The target is the helix-turn-helix domain protein from Spirochaetales.

Target sequence: MGIRRIFIQNMKYYRKQAGLTQEKLAEAIDMSTSYIGDMEARERFPSAETIDKIAAALEIPVSLLFNERGSPDSLKDTFLKIYGASLKDELSSRILKDINEVCDLL

Starting antibody Fv, numbered sequentially along each chain: VH: QVQLVQSGAEVRKPGASVKVSCKASGDSFNEYAFSWVRQAPGQGLEWMGSIWPIVGETAYAQKFQGRVTITADESTSTAYMELSSLRSEDTAIYYCARGVGASPRLGSWGKGTLVTVSS VL: DIQMTQSPSTLSASIGDRVTITCRASEGITNILAWYQQKPGKAPKLLIYKASTLQSGAPSRFSGSGSGTDFTLTISSLQPDDFATYYCQQYYSSSSTFGGGTKLEIK

Modelled complex:
Amino acid sequence: MGIRRIFIQNMKYYRKQAGLTQEKLAEAIDMSTSYIGDMEARERFPSAETIDKIAAALEIPVSLLFNERGSPDSLKDTFLKIYGASLKDELSSRILKDINEVCDLL
Amino acid sequence: QVQLVQSGAEVRKPGASVKVSCKASGDSFNEYAFSWVRQAPGQGLEWMGSIWPIVGETAYAQKFQGRVTITADESTSTAYMELSSLRSEDTAIYYCARGVGASPRLGSWGKGTLVTVSS
Amino acid sequence: DIQMTQSPSTLSASIGDRVTITCRASEGITNILAWYQQKPGKAPKLLIYKASTLQSGAPSRFSGSGSGTDFTLTISSLQPDDFATYYCQQYYSSSSTFGGGTKLEIK
Repeated sequence: MGIRRIFIQNMKYYRKQAGLTQEKLAEAIDMSTSYIGDMEARERFPSAETIDKIAAALEIPVSLLFNERGSPDSLKDTFLKIYGASLKDELSSRILKDINEVCDLL
Repeated sequence: QVQLVQSGAEVRKPGASVKVSCKASGDSFNEYAFSWVRQAPGQGLEWMGSIWPIVGETAYAQKFQGRVTITADESTSTAYMELSSLRSEDTAIYYCARGVGASPRLGSWGKGTLVTVSS
Repeated sequence: DIQMTQSPSTLSASIGDRVTITCRASEGITNILAWYQQKPGKAPKLLIYKASTLQSGAPSRFSGSGSGTDFTLTISSLQPDDFATYYCQQYYSSSSTFGGGTKLEIK
């Protein structure tokens, strides 16, 4: 899944930039110490609530977790594919609102 | 400590545009958020927008949407803010500020650029 | 945009006083809030981030608290260097906002 890999790669990048180990990030979001490591290894896609907690722990806007590095339009393209690919239930209503505002340009 | 060197003061007439630059010292320009914050005389801070050069994402305050464009040039380590359709109310000091990595809390600030719009 | 309401707009206090400034967000921002100090003619300076983490180099008499929508900045014993204007900022949304500011004046 394209968005799953994008999210995991971005989370890993920003986690390392913040100087956080997998265990420290898991602790910051009140999960087991292996939670982030398991997610990165198995490419698991977390709930919208967990995504919000991750973004807050990393102190970055949640949209950065869904952008491909080096492409200003890749987030929009990725979200359009995801809504066609049926992962909608895993995204918060807030994220969906933000996507709809960006995607007014069809 | 990073230094943010902003371009010099500008005088413009109403209806014109202005483009302010902000050159960042140090390495890894693309890894940081850059923000533009203005302050009119005697007024508070007003966030205008931010750019994340590593992904090319921008965000703008609703008040400035359609008039402000924020860009970045990694090769020169420079962020830019362009404000169009200037009005006298746009007279202000315009600050650039750098985040802490991609986090947009504003750890480093430029000295500001005075833009004067006189009718 | 998330609105930040800061109070009071002006606060008069004496050296040695305990001072509290508040900031309220129009919707939940978790703890992704910063406080800045600005003196006349100078750029703002980051004091506190993540609601309660003191920025390196900031005096320990500054502290912050809050989560969700309600936040406070406290100066435990006011010093002459602390007379300035203070701003809160939410950086939870990619579309950030500042509070209106609190000018702290000598009584």

All structures and binding outcomes here come from computation, and none has been measured.

Design 1 makes heavy-chain p.Trp52Phe, p.Ile54Asp and p.Arg105Val, plus light-chain p.Tyr49Asn. In CDR-H2, Trp52 rests on target Pro61 and Leu64, and Ile54 on Tyr13. CDR-H3 Arg105 forms a salt bridge with target Glu59, which framework Tyr49 only grazes. Predicted binding is far weaker than for the starting design, which remains the incumbent. No reliable pose emerges, perhaps because hydrophobic surface and a charge pair are lost together.

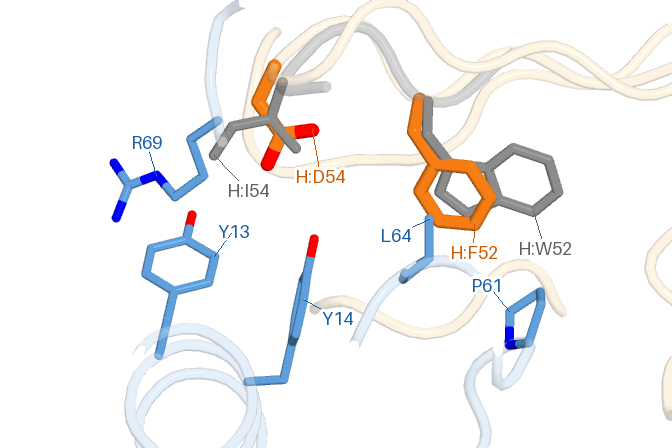
Heavy-chain p.Trp52Phe and p.Ile54Asp near target Tyr13, Pro61 and Leu64, with old side chains gray, new ones orange and target residues blue. These views use one predicted model apiece and draw its polar contacts as dashes; only those that persist from model to model count as bonds in the text.

Design 2 combines heavy-chain p.Glu31Met, p.Ala102Val and p.Ser103Gln with light-chain p.Ser93Thr. The backbones of Glu31 (CDR-H1) and Ala102 hydrogen-bond to target Gln17, and Ala102 also sits against Tyr14. Ser103 lies against target Glu59 and bonds to its backbone, while Ser93 has no lasting contact. The modelled interface deteriorates sharply, leaving the placement uncertain. Larger side chains may crowd a stretch of CDR-H3 that needs to approach closely.

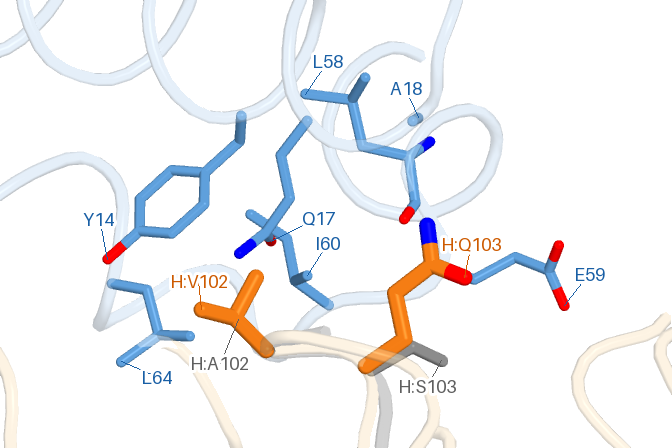
Heavy-chain p.Ala102Val and p.Ser103Gln beside target Tyr14, Gln17 and Glu59.

Design 3 pairs heavy-chain p.Gly101Asn and p.Ala102Met. Gly101 just brushes target Gln17, and Ala102 fits against Tyr14. The pair is predicted to diminish binding greatly, and the complex cannot be placed with confidence. Methionine may be too long for the alanine's space, though the two replacements are not separated here.

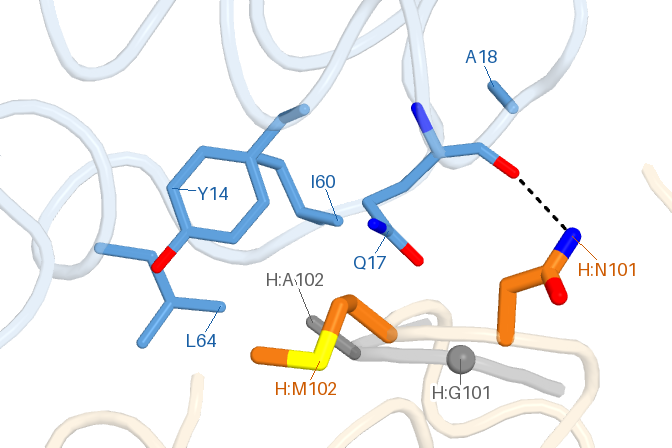
Heavy-chain p.Gly101Asn and p.Ala102Met near target Tyr14, Gln17 and Ala18.

In design 4, heavy-chain p.Glu31Leu, p.Gly56Ser and p.Gly101Phe accompany light-chain p.Ser93Thr. Glu31 has its backbone bond to target Gln17, Gly101 skims that residue, and Gly56 and Ser93 make no consistent contact. The result is far inferior by the score, without a dependable pose. A phenyl ring may be a poor neighbour for polar Gln17, and losing glycines could also strain the loops.

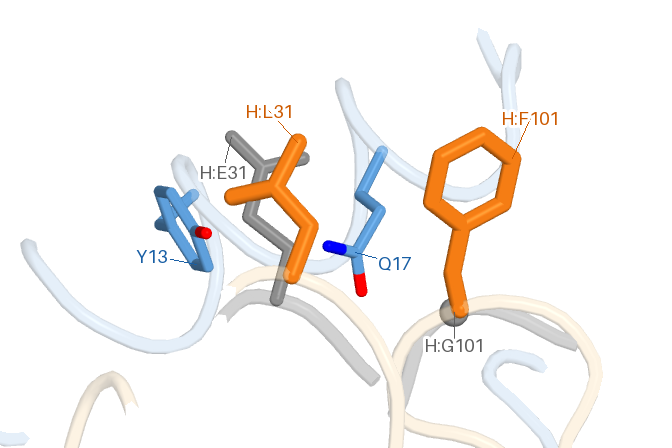
Heavy-chain p.Glu31Leu and p.Gly101Phe with target Tyr13 and Gln17.

Design 5 changes CDR-H3 through heavy-chain p.Gly101His and p.Pro104Lys. Gly101 is at the edge of target Gln17, and Pro104 leans on Pro61. Predicted binding is weaker, so the start is still the incumbent. The pose is unresolved, but flexible, charged lysine would plausibly give up both the proline's nonpolar contact and its stiffening of the loop.

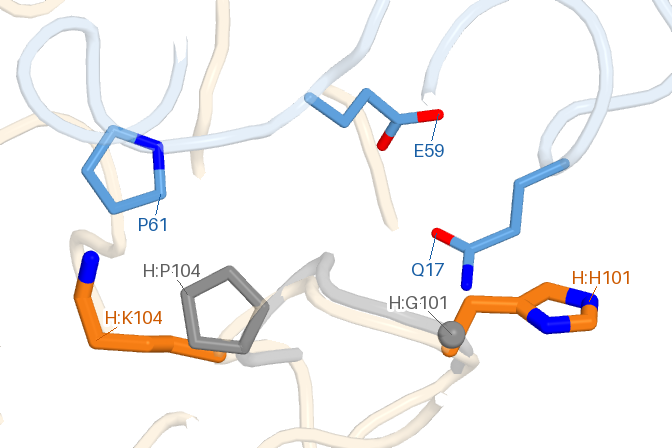
Heavy-chain p.Gly101His and p.Pro104Lys near target Gln17, Glu59 and Pro61.

Design 6 brings together heavy-chain p.Ile54Gln and p.Gly101Asn and light-chain p.Thr30Ser and p.Ile32Leu. Ile54 contacts target Tyr13, and Gly101 hardly reaches Gln17. In CDR-L1, Ile32 rests on target Ala56, which Thr30 grazes. The modelled interface improves, and all four replacements pass into the new incumbent.

Gln54 keeps the Tyr13 contact, adds a hydrogen bond to it and reaches target Pro72. Asn101 settles against Gln17 and bonds to its backbone. Light-chain Leu32 spans Ala56 and Glu59, while Ser30 stays marginal. The amides seem suited to these partly polar helix residues, although no single replacement can claim the gain. Tolerance of Asn101 here also points toward Met102 as the trouble in design 3.

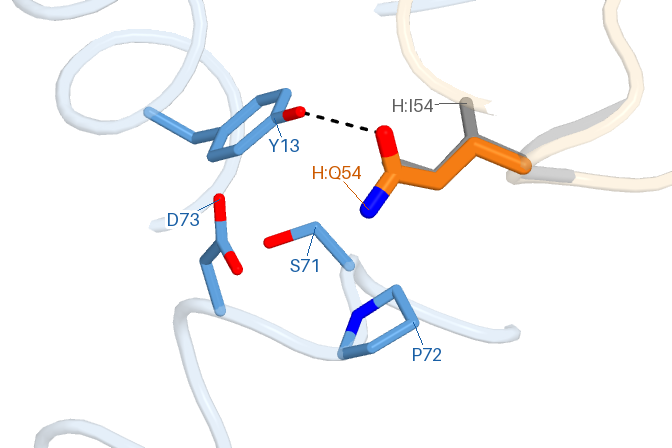
Heavy-chain p.Ile54Gln beside target Tyr13 and Pro72.

Design 7 applies heavy-chain p.Glu31Tyr and p.Gln54Arg. Glu31 holds target Gln17 through its backbone, and Gln54 engages Tyr13 and Pro72. Predicted binding is stronger, making this the incumbent with both replacements kept.

Tyr31 preserves the backbone bond, which needs no particular side chain. Arg54 lies along target Tyr13 and Gly70 and hydrogen-bonds to Tyr14, giving up the Tyr13 bond and the Pro72 contact. Arginine's long stem and polar tip plausibly suit the two tyrosines, but Tyr31 may contribute too.

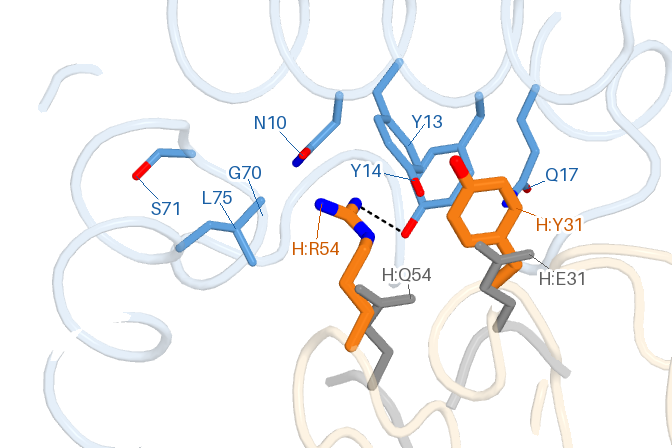
Heavy-chain p.Gln54Arg and p.Glu31Tyr around target Tyr13, Tyr14, Gln17 and Gly70.

Design 8 makes heavy-chain p.Arg54Ile and p.Arg105Tyr. Arg54 touches target Tyr13, Tyr14 and Gly70, and Arg105 pairs with Glu59. Against the incumbent it is much inferior by the score, and no trustworthy pose appears. The starting design could be placed with Ile54, so losing the salt bridge is the more likely cause.

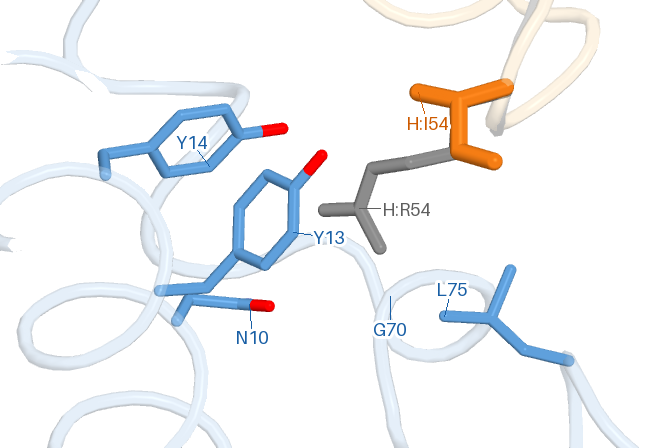
Heavy-chain p.Arg54Ile near target Tyr13, Tyr14 and Gly70.

Design 9 carries light-chain p.Leu32Asp and p.Tyr92Met. Leu32 covers target Ala56 and Glu59, while CDR-L3 Tyr92 lightly touches Asp52 and Pro61. The modelled interface deteriorates badly, with no clear binding geometry. Aspartate would put a negative charge beside Glu59 and remove nonpolar contact with Ala56, which could account for it.

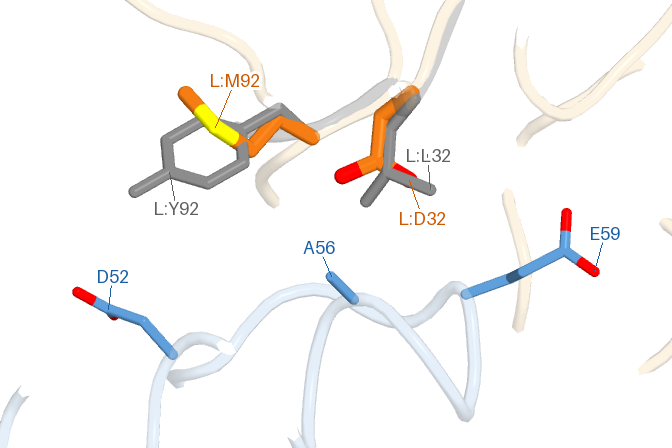
Light-chain p.Leu32Asp and p.Tyr92Met facing target Asp52, Ala56 and Glu59.

Design 10 joins heavy-chain p.Val55Ile, p.Gly56Ala and p.Ser103Tyr to light-chain p.Tyr91Phe. Val55 lies against target Asn67 and Arg69, with a backbone bond to the latter, and Gly56 brushes Arg69. Ser103 and Tyr91 both hydrogen-bond to target Glu59. These replacements are predicted to diminish binding severely, and the pose becomes uncertain. Phenylalanine lacks the bonding hydroxyl and tyrosine is much bulkier than serine, so both bonds to Glu59 are probably at risk.

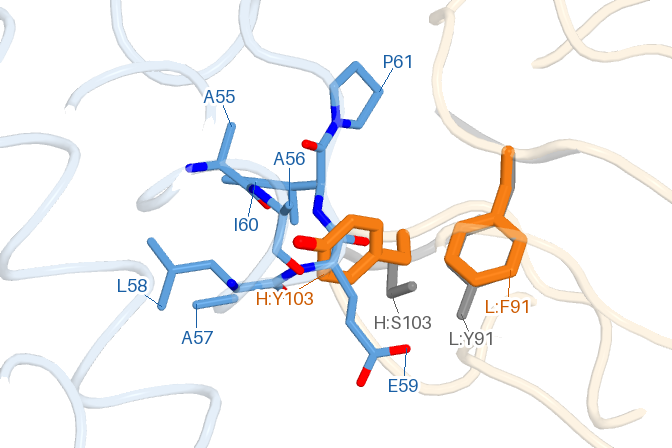
Heavy-chain p.Ser103Tyr and light-chain p.Tyr91Phe around target Glu59, Ile60 and Pro61.

Design 11 tests heavy-chain p.Ala102Arg with light-chain p.Tyr49Val. Ala102 nestles against target Tyr14 and bonds to Gln17, whereas Tyr49 has only a glancing contact with Glu59. Predicted binding is much weaker, and the model finds no convincing arrangement. Valine, methionine and arginine at heavy-chain 102 have now all appeared in large losses, suggesting limited room, though each came with other replacements.

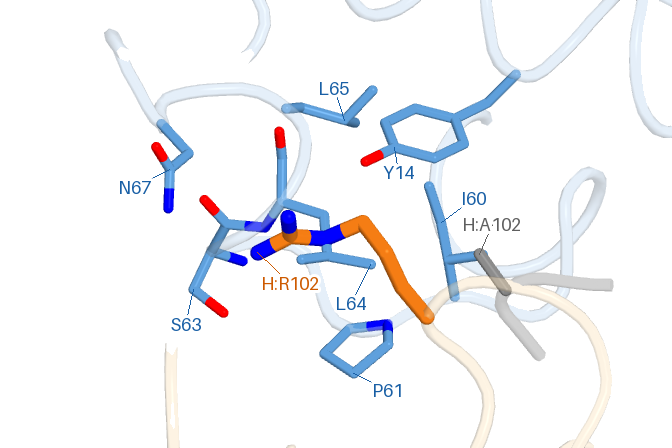
Heavy-chain p.Ala102Arg among target Tyr14, Ile60 and Leu64.

Design 12 comprises heavy-chain p.Trp52Tyr, p.Ser103Lys and p.Arg105Val, and light-chain p.Tyr91Phe. Trp52 covers target Pro61 and Leu64, and the other three residues make polar contacts with Glu59. By the score it is far inferior to the incumbent, and its pose is unreliable. Lysine's charge apparently cannot make up for dismantling the Glu59 network, and the smaller ring at 52 may add to the cost.

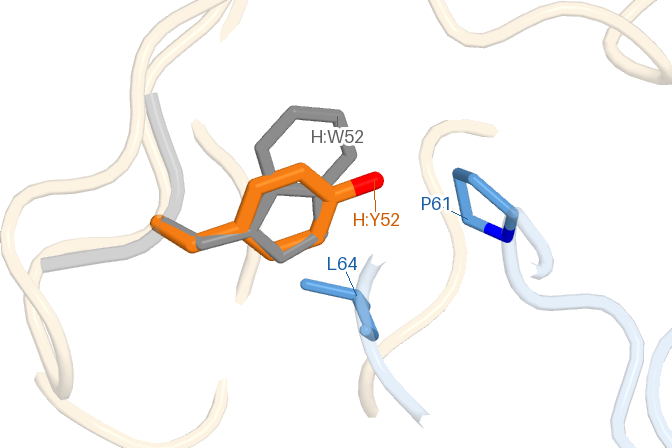
Heavy-chain p.Trp52Tyr against target Pro61 and Leu64.

Design 13 makes heavy-chain p.Arg105Ser and light-chain p.Ser94Thr. Arg105 supplies the salt bridge to target Glu59, and Ser94 touches Pro61. The modelled interface deteriorates greatly, to the point that no pose is credible. Serine has neither arginine's reach nor its charge, the likelier explanation, although threonine's extra methyl could crowd Pro61.

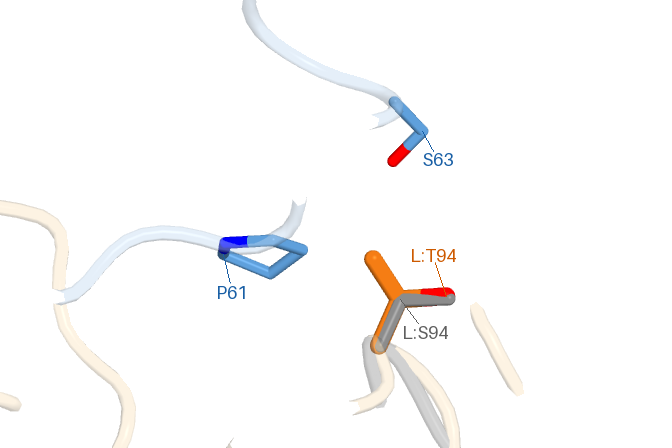
Light-chain p.Ser94Thr next to target Pro61 and Ser63.

Design 14 has heavy-chain p.Arg54Phe, p.Val55Asp and p.Glu57Ser, with light-chain p.Leu32Phe. Arg54 engages target Tyr13, Tyr14 and Gly70, and Val55 meets Asn67 and Arg69. Glu57 hydrogen-bonds to target Ser63 and Asn67 while lying on Leu64, and Leu32 contacts Ala56 and Glu59. Predicted binding is far weaker, with the placement left in doubt. Phenylalanine cannot reproduce Arg54's hydrogen bond and serine probably falls short of Glu57's partners, but blame cannot be divided among the four.

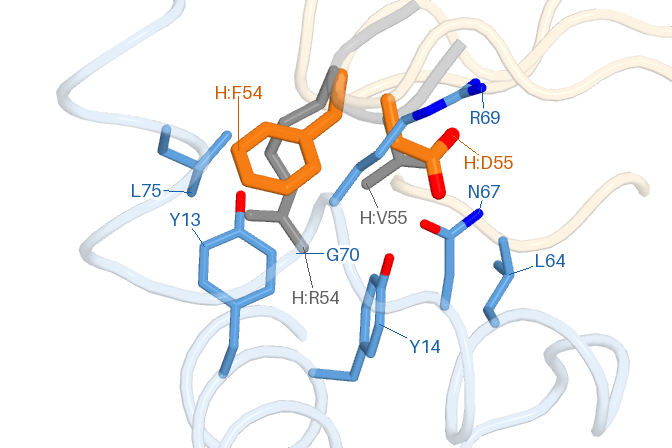
Heavy-chain p.Arg54Phe and p.Val55Asp near target Tyr13, Tyr14, Asn67 and Arg69.

Design 15 couples heavy-chain p.Glu57Met with p.Arg105Gly. Glu57 bonds to target Ser63 and Asn67, and Arg105 to Glu59. The combination is predicted to diminish binding substantially.

Met57 lies on Ser63, Leu64 and Asn67 without hydrogen bonds, and Gly105 has no stable contact. The antibody also shifts. Heavy-chain Tyr31 moves its backbone bond from target Gln17 to Tyr13 and touches Tyr14, Arg54 trades its Tyr14 bond for simple packing, and Asn101 loses its bond to Gln17. The removed polar contacts probably help position the whole interface.

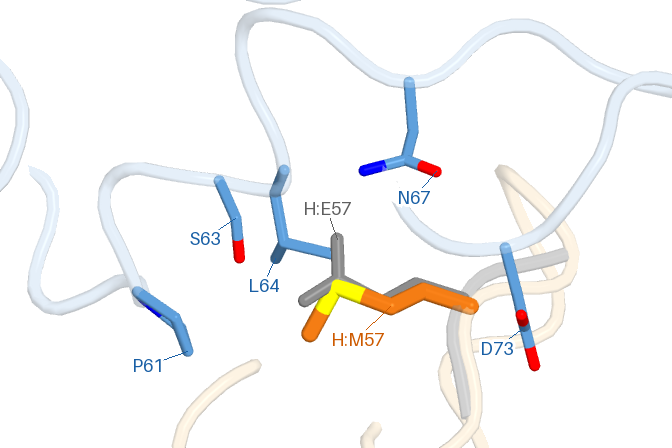
Heavy-chain p.Glu57Met beside target Ser63, Leu64 and Asn67.

Design 16 uses heavy-chain p.Glu57Tyr and p.Arg105Trp and light-chain p.Ser30Tyr and p.Leu32Gln. Glu57 and Arg105 hold their polar partners, target Ser63, Asn67 and Glu59. Ser30 skims target Ala56, and Leu32 rests on Ala56 and Glu59. The outcome is greatly inferior by the score and yields no settled pose. Aromatic bulk seems a poor substitute for well-placed charged groups.

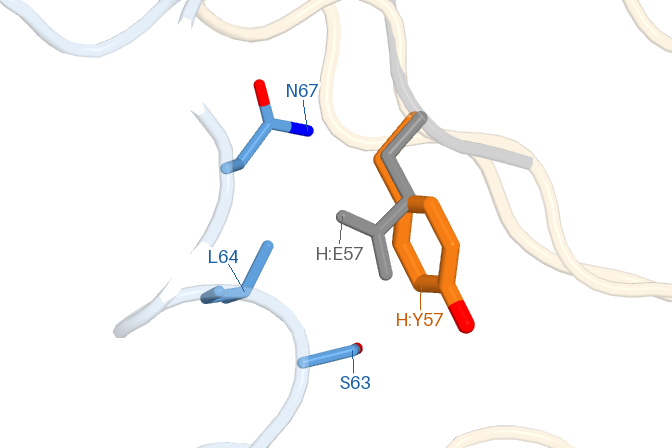
Heavy-chain p.Glu57Tyr near target Ser63, Leu64 and Asn67.

Design 17 makes heavy-chain p.Glu57Asp and light-chain p.Leu32Gln. Glu57 reaches target Ser63, Leu64 and Asn67, and Leu32 spans Ala56 and Glu59. Predicted binding is much weaker, and the incumbent stands.

The shorter Asp57 keeps the Asn67 bond and gains a salt bridge to target Arg69, but lets go of Ser63 and Leu64. Gln32 touches Ala56 and bonds to its backbone while leaving Glu59, and heavy-chain Arg54 loses its bond to Tyr14. The new polar contacts apparently do not repay those losses.

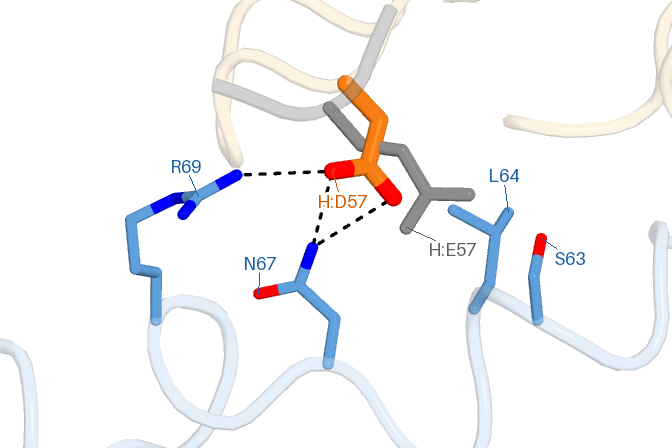
Heavy-chain p.Glu57Asp among target Ser63, Leu64, Asn67 and Arg69.

The best overall is design 7, which carries heavy-chain p.Glu31Tyr, p.Ile54Arg and p.Gly101Asn and light-chain p.Thr30Ser and p.Ile32Leu. Its predicted binding is far stronger than the start's, with moderate confidence in the modelled interface.

Final sequence: VH: QVQLVQSGAEVRKPGASVKVSCKASGDSFNYYAFSWVRQAPGQGLEWMGSIWPRVGETAYAQKFQGRVTITADESTSTAYMELSSLRSEDTAIYYCARGVNASPRLGSWGKGTLVTVSS VL: DIQMTQSPSTLSASIGDRVTITCRASEGISNLLAWYQQKPGKAPKLLIYKASTLQSGAPSRFSGSGSGTDFTLTISSLQPDDFATYYCQQYYSSSSTFGGGTKLEIK

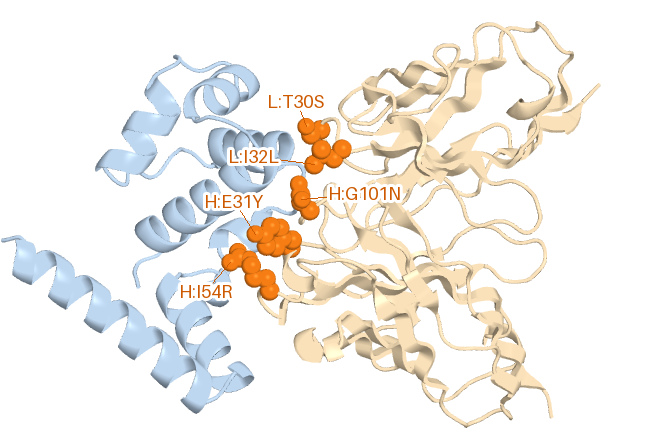
The whole final complex, with the target pale blue, the antibody pale orange and side chains that differ from the start as orange spheres.

The predictions favor a binder that surrounds target Glu59, using a positive charge from heavy-chain Arg105, hydrogen bonds from heavy-chain Ser103 and light-chain Tyr91, and packing from light-chain Lys50 and Leu32, which also covers Ala56. Target Pro61 and Leu64 suit the broad ring of heavy-chain Trp52, with heavy-chain Pro104 and light-chain Ser94 flanking Pro61. Target Ser63 and Asn67 suit a hydrogen-bond acceptor with the reach of heavy-chain Glu57, alongside Val55 against Asn67 and Arg69.

Along target Tyr13, Tyr14 and Gln17, the favored heavy-chain residues are a long polar side chain at 54, asparagine at 101 and a small alanine at 102, with a backbone bond from position 31. The predictions argue against removing Arg105, enlarging heavy-chain 102 or 103, shrinking Trp52, replacing Glu57, or putting an acid near target Glu59. Since every replacement was tested alongside others, these preferences are inferences from combinations, best supported for Arg105.